Q: Which surface does this antibody Fv cover on its target, a DUF3293 domain-containing protein from Vibrio?

Target: MNIDSQLWAAYSDPYFRFSDEYSCDSFAIITAWNPSSHLLPKDENKRKNQQLSQEINHNYSVEVLVGDKTFSWVEESFAVEMSESHAIWLARKFGQNAIYFVEGEMLYLISCLEDNTKLALGDWRIRCR

Starting Fv: VH: QVQLQESGPGLVKPSETLSLTCTVSGFPLRYKSMHWVRQAPGKGLEWLGVINNRRKPYYNTPFTSRLTISVDTSKNQFSLKLSSVTAADTAVYYCARFDFFTLAHWGQGTLVTVSS VL: EIVLTQSPDFQSVTPKEKVTITCRASQSVSLFLHWYQQKPDQSPKLLIKHVSTLESGIPSRFSGSGSGTDFTLTINSLEAEDAATYYCQQKDKGLITFGQGTKLEIK

Structure prediction before any mutation:
């Protein structure tokens, strides 16, 4: 596994705040912020997310904050109706190490690296704030 | 790059319907929530309602019987209609784009005066 | 419904002063409270999102703090251009509410 173990542990306890109603059987949560988990200036992250937004503007999507339990850190992200394989491809294009994917009620953390790790995190709705 | 511009009549007679248009550019309208906010002279901001990312409108409670918010994506336009207006509806009307829990992009506003 | 009550309604201040504006919510809004500035004859402008995160281009003399029901906007070393009305805002279940506003005037 190429993802740092402390970083993977943080990714494994996400919380979500959706900006609007979202109802979809299968969807990804992806961002263009902080490629390779390196902190970037706010302006650069905003520009990268504008680019991602253009790539998904024909998909059913909504803006979502992904963060820790207290939202002491957050990443501005998108929930988007998209196949798992397409979401991984798109996330790699934007240098992302991992994505979240929801199928039915189950939330998965999926590595975008060559290790192909996929971890079930339980019901996604209990992580919504 | 994101631009919002309100337009409509400056004067509306009491009991008539106030109609406003917000023309947008710099972003696609599909799956975007757009809001209307007004401000009576010398008063604070009052949220009127939204047309959400699925074209479903939601209105602030005092306006549910009088307000219609709609969208025409082919024209990149959002519209507001407020029926049965009185002098209390005199205000500057703003359209605004919703972005990550906030109204980060506002039009310049248009003053509508309700007077006989 | 959630009511936001700002204090004070009006304050006359001297340049270079530290200014504090408060916003109290009738129910917890956690960390989802935001601040806007509106100068005379202009549209509102987003200053701070999510309590303490400055919007791009906002001077560092502005800061925000608080959680739950009690929130503060602070302006360190006030500038003349900061003469404006300030509003807090929250969103709950699709509904947006604003505080009544705090007007700052410079002596």
């Amino acid at each position: 596994m190429n993802i740092d173990s402390q970083l993977w542990a943080a990714y494994s306890d996400p919380y979500f705040r959706f900006s609007d109603e979202y109802s979809c059987d299968s969807f990804a949560i992806i961002t263009a912020w902080n490629p390779s988990s390196h902190l970037l200036p706010k302006d650069e992250n905003k520009r990268k997310n504008q680019q991602l937004s253009q790539e998904i503007n024909h998909n059913y999507s909504v803006e979502v904050l992904v963060g820790d339990k207290t939202f002491s850190w957050v990443e501005e992200s998108f929930a988007v109706e998209m196949s798992e394989s397409h979401a991984i491809w798109l996330a790699r294009k934007f240098g992302q190490n991992a994505i979240y994917f929801v199928e039915g009620e189950m939330l998965y953390l999926i590595s975008c690296l060559e290790d192909n790790t996929k971890l079930a995190l339980g019901d996604w709705r209990i992580r919504c704030r | 790059q994101v631009q919002l511009q309100e337009s409509g009549p400056g004067l509306v007679k009491p009991s008539e319907t106030l109609s406003l248009t917000c023309t947008v550019s710099g972003f696609p309208l599909r799956y975007k929530s757009m809001h209307w906010v007004r401000q009576a002279p010398g008063k604070g901001l009052e949220w009127l309602g939204v047309i959400n990312n699925r074209r479903k409108p939601y209105y602030n409670t005092p306006f549910t019987s009088r307000l219609t918010i709609s969208v025409d994506t082919s024209k990149n336009q959002f519209s507001l209609k407020l029926s049965s207006v009185t002098a209390a509806d005199t205000a500057v009307y703003y359209c605004a784009r919703f972005d990550f829990f906030t109204l980060a992009h506002w039009g310049q506003g248009t003053l509508v005066t309700v007077s006989s | 419904e959630i009511v936001l009550t700002q204090s004070p309604d009006f304050q006359s201040v001297t340049p270079k002063e530290k200014v504090t504006i408060t916003c109290r919510a009738s129910q917890s809004v956690s960390l989802f409270l935001h601040w806007y500035q509106q100068k005379p004859d202009q549209s509102p402008k987003l200053l701070i999102k999510h309590v303490s995160t400055l919007e791009s281009g906002i001077p560092s003399r502005f800061s925000g703090s608080g959680s739950g029901t009690d929130f503060t906007l602070t302006i360190n070393s006030l500038e003349a251009e900061d003469a404006a009305t300030y509003y807090c805002q929250q969103k709950d279940k699709g509904l947006i509410t604003f505080g009544q506003g705090t007007k700052l005037e410079i002596k």

A: It covers several strands, their neighbouring loops and a helical edge, where hydrophobic side chains lie among charged ones. Every structure here, and every gain, loss or unchanged result, is computed rather than measured. Numbering is sequential along each chain. Binder residues carry VH or VL, and all others belong to the target.

Q: Which direction does binding move with VH Tyr31Arg and VL Phe32Val?

A: Sharply downward, in the prediction. In the template, meaning the best design so far, VH Tyr31 in CDR-H1 rests against Asn59 and Tyr60, and VL Phe32 in CDR-L1 against Arg17, Leu65 and Phe71. The variant has no reliable pose, and either lost ring could be responsible.

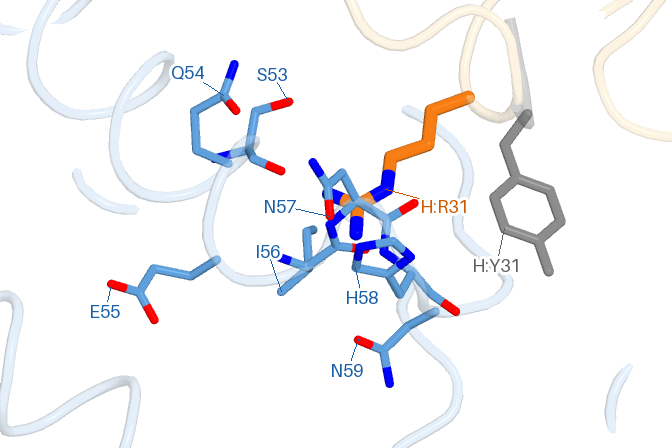
VH Tyr31Arg is overlaid on the earlier pose near Asn57 and Asn59, with the old side chain gray, the new orange and target residues blue. These views use one predicted model apiece and draw its polar contacts as dashes; only those that persist from model to model count as bonds in the text.

Q: Would the variant with VL Ser30Glu and VL Thr53Ser bind less well than the template?

A: No, it is predicted to bind better, and becomes the template. VL Ser30 has no steady partner, whereas glutamate forms salt bridges with Arg17 and Arg129. VL position 53 only grazes Lys42 either way, so charge pairing is the likelier cause, though neither mutation is tested alone.

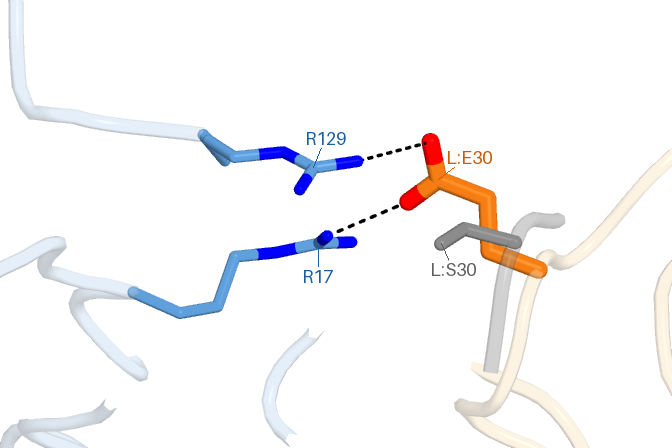
VL Ser30Glu is shown with Arg17 and Arg129.

Q: Do VH Tyr58Asn and VH Phe100Ile reduce binding?

A: Yes, predicted binding falls steeply. In the template, VH Tyr58 hydrogen-bonds to Glu21, while VH Phe100 in CDR-H3 lies against Glu63, Glu76, Ser77 and Phe78, its backbone hydrogen-bonding to Glu63. No dependable pose shows what the replacements do.

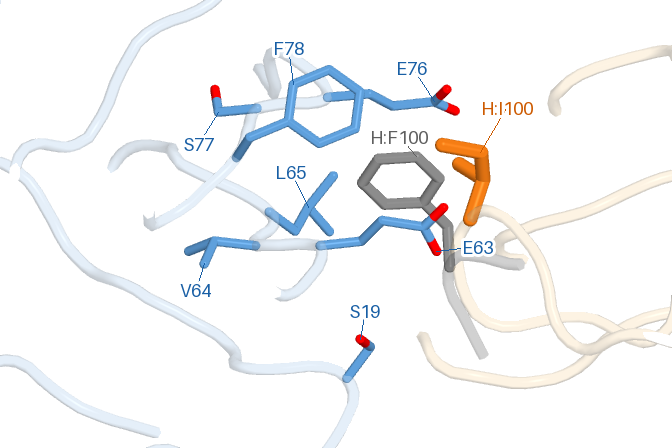
VH Phe100Ile is shown with Glu63, Glu76 and Phe78.

Q: Does VH Phe100Val alone raise, lower or preserve binding?

A: It greatly lowers predicted binding and leaves the pose uncertain. Valine is short and branches beside the backbone, so it probably cannot span the strand surface that the ring covers.

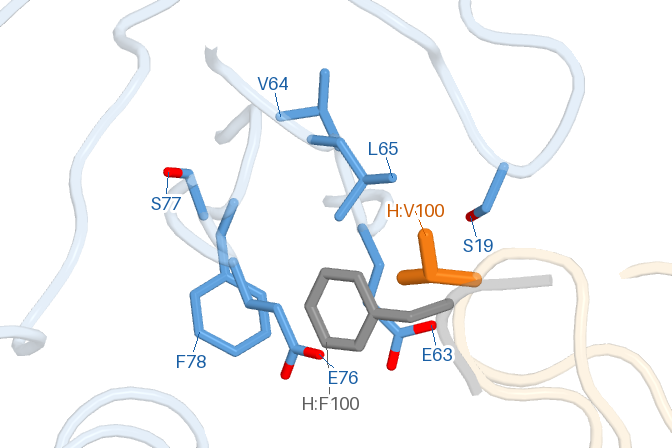
VH Phe100Val is overlaid on the earlier pose near Glu63 and Phe78.

Q: Is complex formation favoured or disfavoured by VH Asp99Leu with VH Phe100Val?

A: Strongly disfavoured, as modelled, with no trustworthy pose. VH Asp99 sits near the like-charged Glu63, but any relief from removing that charge fails to offset the valine next door.

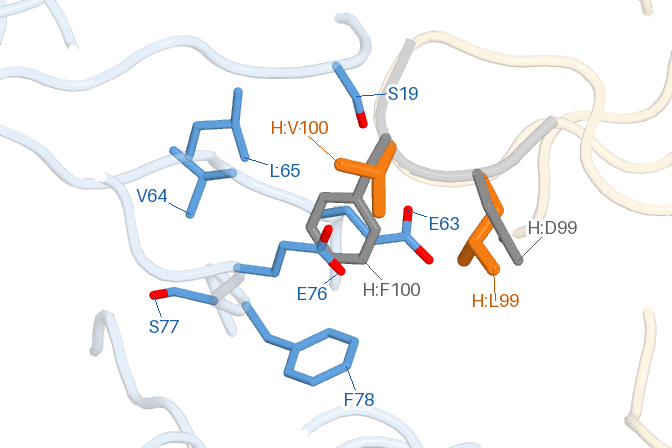
VH Asp99Leu and VH Phe100Val are shown with Glu63 and Glu76.

Q: Which way does binding move with VH Arg54Leu?

A: Upward, by prediction, and the template takes this mutation. Arginine at this CDR-H2 position lies against Tyr60; leucine keeps that contact and also meets Glu21, while VH Lys56 gains a salt bridge to Glu21. A compact nonpolar side chain may help the loop settle.

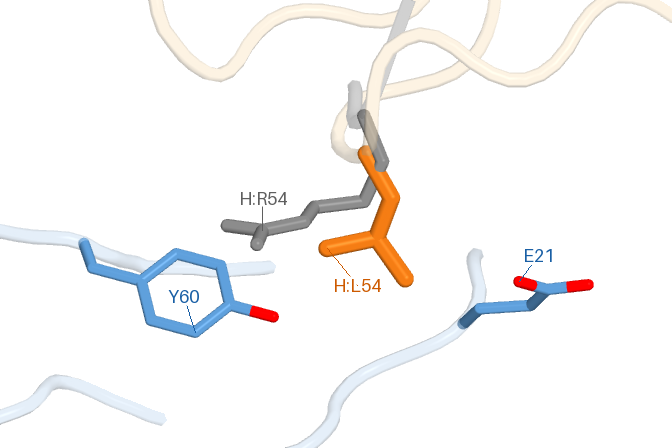
VH Arg54Leu is shown with Glu21 and Tyr60.

Q: Would VH Asn53Ser with VH Phe100Met bind less well than the template?

A: No, it is expected to bind about as well, and the template stays. Serine hydrogen-bonds to Asp20, where asparagine packed, though VH Ser33 loses its bond there. Methionine keeps the backbone bond to Glu63 and touches Glu63, Leu65 and Glu76, suggesting that a long, flexible hydrophobic chain can stand in for the ring.

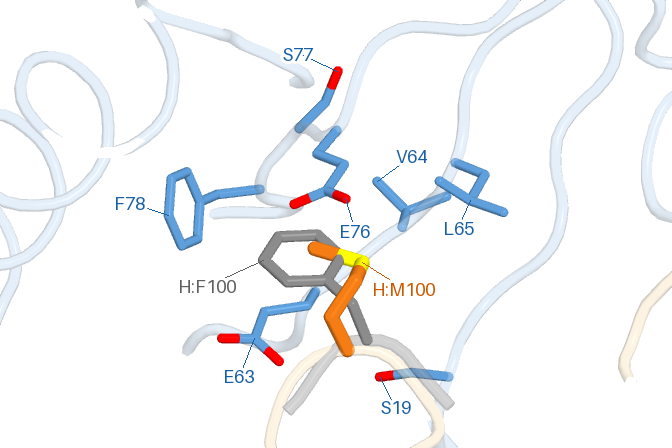
VH Phe100Met is shown with Glu63, Leu65 and Glu76.

Q: Do VH Tyr31Trp and VL Leu31Asp reduce binding?

A: No, predicted binding holds, but neither is kept. Tryptophan retains the packing against Asn59 and Tyr60 and adds a bond to the Asn59 backbone. Aspartate trades marginal contacts for a salt bridge with Arg17, but VL Glu30 loses its own, and VL Phe32 leaves Leu65 and Phe71. Gains and losses may cancel.

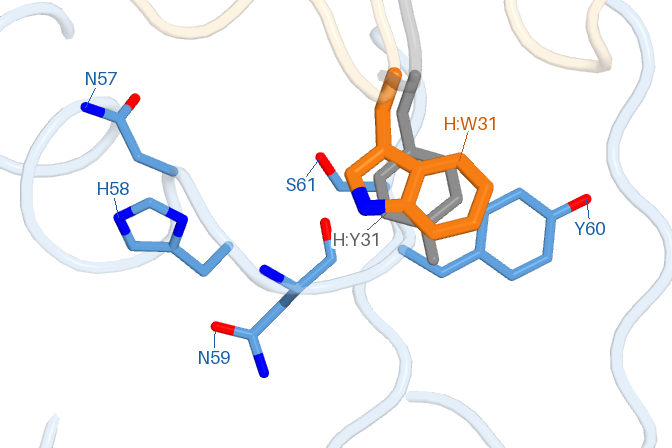
VH Tyr31Trp is shown with Asn59 and Tyr60.

Q: Do VH Phe100Val and VL Phe32Tyr raise, lower or preserve binding?

A: They lower it severely in the prediction. The valine suffices for such a loss, and without a reliable pose it is unclear whether tyrosine keeps VL Phe32's contacts with Arg17, Leu65 and Phe71.

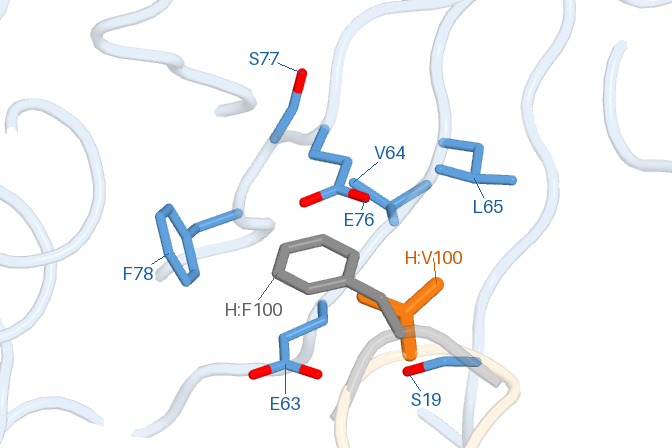
VH Phe100Val is superimposed on the earlier pose near Glu63 and Leu65.

Q: Is complex formation favoured or disfavoured by VH Phe101His with VL Ser56Tyr?

A: Disfavoured, as computed. VH Phe101 nestles among Arg17, Phe18, Ser19 and Leu65; the more polar histidine bonds to the Arg17 backbone but loses Phe18. Tyrosine replaces VL Ser56's hydrogen bond to Asp43 with packing. Either exchange could be costly.

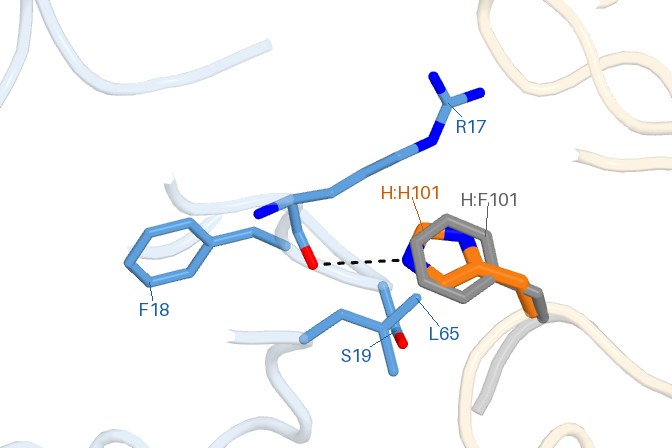
VH Phe101His is shown with Arg17, Phe18 and Leu65.

Q: Which direction does binding take with VH Tyr58Phe?

A: Downward, in the model. Removing just the hydroxyl eliminates the hydrogen bond to Glu21, and the remaining ring finds no lasting contact. This tyrosine's value seems to lie in its polar tip.

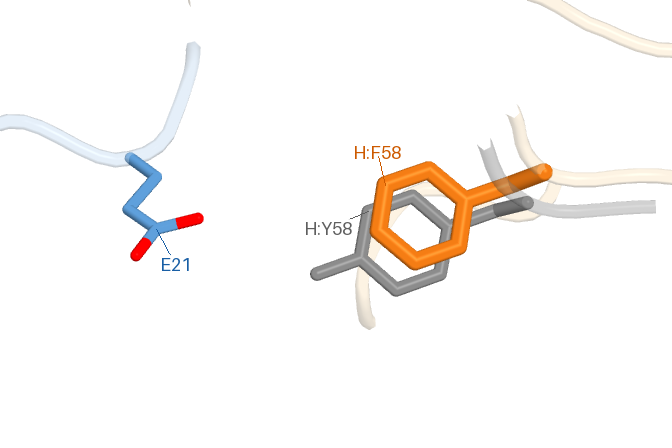
VH Tyr58Phe is shown with Glu21.

Q: Would VH Phe98Arg with VL Leu31Phe bind less well than the template?

A: No, it is predicted to bind far better, and both mutations enter the template. VH Phe98 simply rests against Ser19, whereas arginine bonds to that residue's backbone and forms a salt bridge with Asp20, suiting this acidic loop. VL Phe31 leans on Phe71, which leucine only brushed and VL Phe32 now releases. VH Phe100 also gains Val64 and Leu65. Each mutation's share is unresolved.

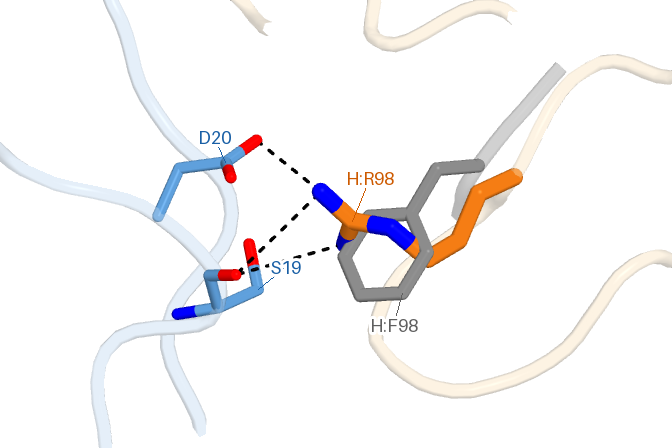
VH Phe98Arg is shown with Ser19 and Asp20.

Q: Do VH Arg30Pro and VH Phe100Arg reduce binding?

A: Yes, modelled binding drops sharply. The pose shifts, with the new arginine meeting Met82 instead of the patch around Glu63. Proline loses VH Arg30's faint contacts with Asn57 and His58, and nearby packing against Asn57, Asn59 and Tyr60 disappears. Either the charge or a constrained CDR-H1 could contribute.

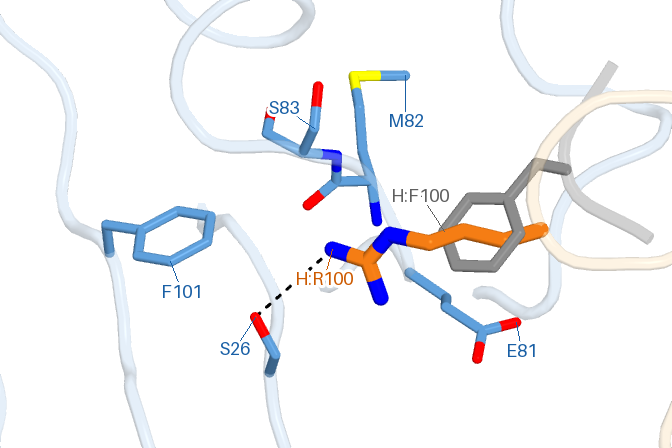
VH Phe100Arg is shown near Glu81 and Met82, with the old binder overlaid on the new pose.

Q: Does VH Tyr31Glu raise, lower or preserve binding?

A: It lowers predicted binding. Glutamate bonds to Ser53 and touches Asn57, but abandons Asn59 and Tyr60. VH Asn53 exchanges Asp20 and Glu21 for Ser61, and VH Lys32 pairs with Glu63. The new polar contacts apparently cannot repay the lost ones.

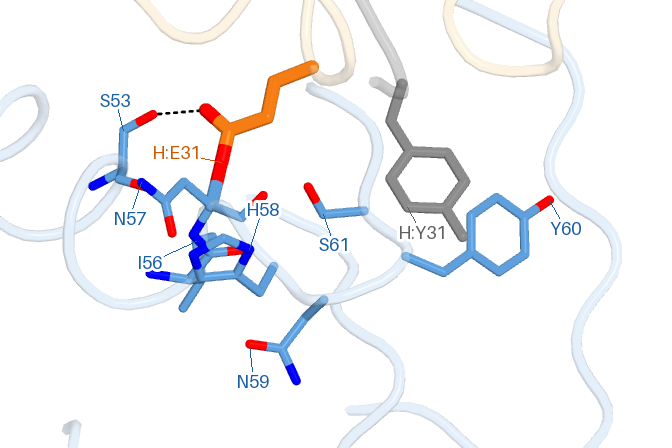
VH Tyr31Glu is shown with Ser53, Asn57 and Tyr60.

Q: Is complex formation favoured or disfavoured by VH Arg98Glu with VH Phe100Leu?

A: Heavily disfavoured in the prediction, with no credible pose. Glutamate would probably repel Asp20, arginine's partner, and leucine may cover the strands less fully than phenylalanine. The two effects cannot be separated.

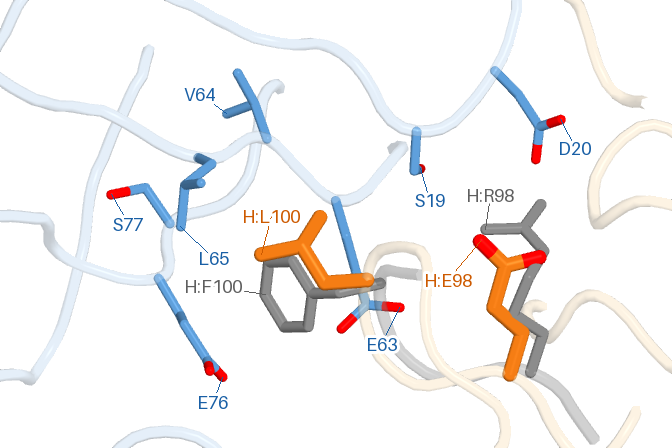
VH Arg98Glu and VH Phe100Leu are shown with Asp20 and Glu63.

Q: Where does binding go with VH Phe100Asp and VL Leu54Trp?

A: Far downward, as computed, and the pose is unresolved. Aspartate would replace hydrophobic packing with a negative charge near Glu63 and Glu76. VL Leu54 only skims Lys42, though a bulky tryptophan there could also interfere.

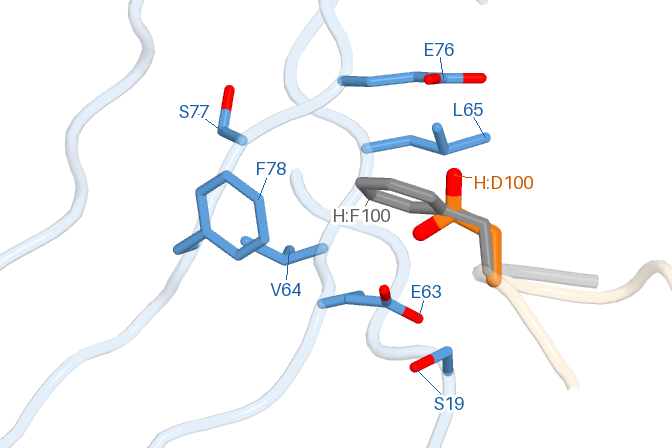
VH Phe100Asp is overlaid on the earlier pose near Glu63 and Glu76.

Q: Would VH Phe101Arg with VL Phe31Arg bind less well than the template?

A: Yes, far less well, by prediction. VH Arg101 bonds to the Phe18 backbone, but loses packing against Phe18, Ser19 and Leu65 and brings positive charge beside Arg17. VL Arg31 scarcely reaches Phe71, and VH Asn53 and VH Lys56 lose their bonds to Glu21. Repulsion and lost aromatic packing probably both matter.

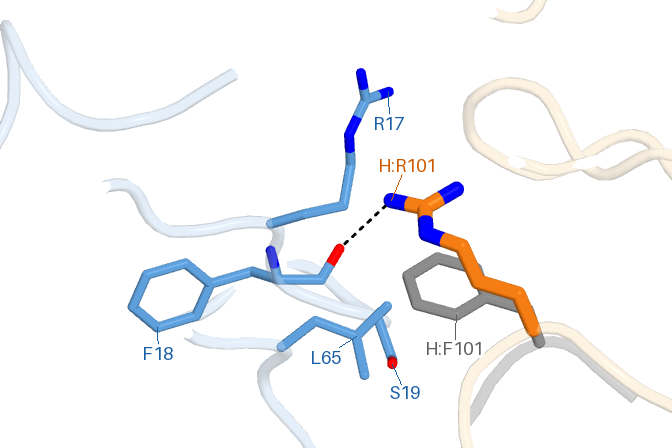
VH Phe101Arg is shown with Arg17, Phe18 and Leu65.

Q: Which design ranks highest overall?

A: The one carrying VH Arg54Leu, VH Phe98Arg, VL Ser30Glu, VL Leu31Phe and VL Thr53Ser. It has a confidently modelled interface and is predicted to bind far better than the start.

Its sequence: VH: QVQLQESGPGLVKPSETLSLTCTVSGFPLRYKSMHWVRQAPGKGLEWLGVINNLRKPYYNTPFTSRLTISVDTSKNQFSLKLSSVTAADTAVYYCARRDFFTLAHWGQGTLVTVSS VL: EIVLTQSPDFQSVTPKEKVTITCRASQSVEFFLHWYQQKPDQSPKLLIKHVSSLESGIPSRFSGSGSGTDFTLTINSLEAEDAATYYCQQKDKGLITFGQGTKLEIK

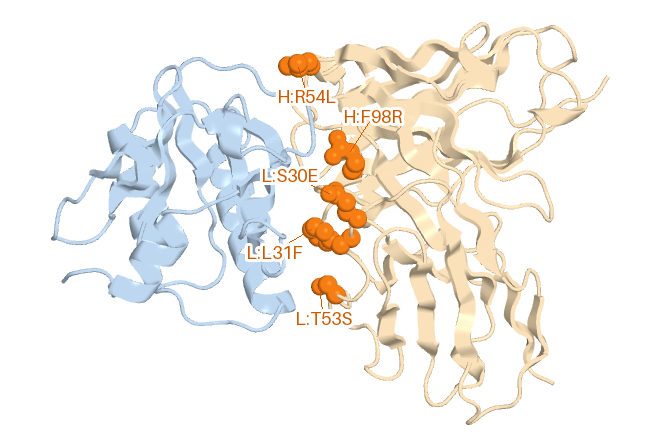
The whole complex shows the target in pale blue, the binder in pale orange and the changed side chains as orange spheres.

Q: What does this target want from a binder?

A: The predictions favour large hydrophobic side chains against its strands, supplied by VH Phe100 and VH Phe101, with methionine tolerated at VH position 100 in one paired variant. Around these, they favour aromatic rings at VH position 31 and VL positions 31 and 32, and leucine over arginine at VH position 54.

They also favour complementary polar groups: VH Arg98 for Asp20, VH Lys56 and the VH Tyr58 hydroxyl for Glu21, and VL Glu30 for Arg17.

The clearest things to avoid are valine at VH position 100, glutamate at VH position 31 and loss of the VH Tyr58 hydroxyl. Charges at VH positions 100 and 101, or an acid at VH position 98, also look unfavourable, although that evidence comes only from paired mutations.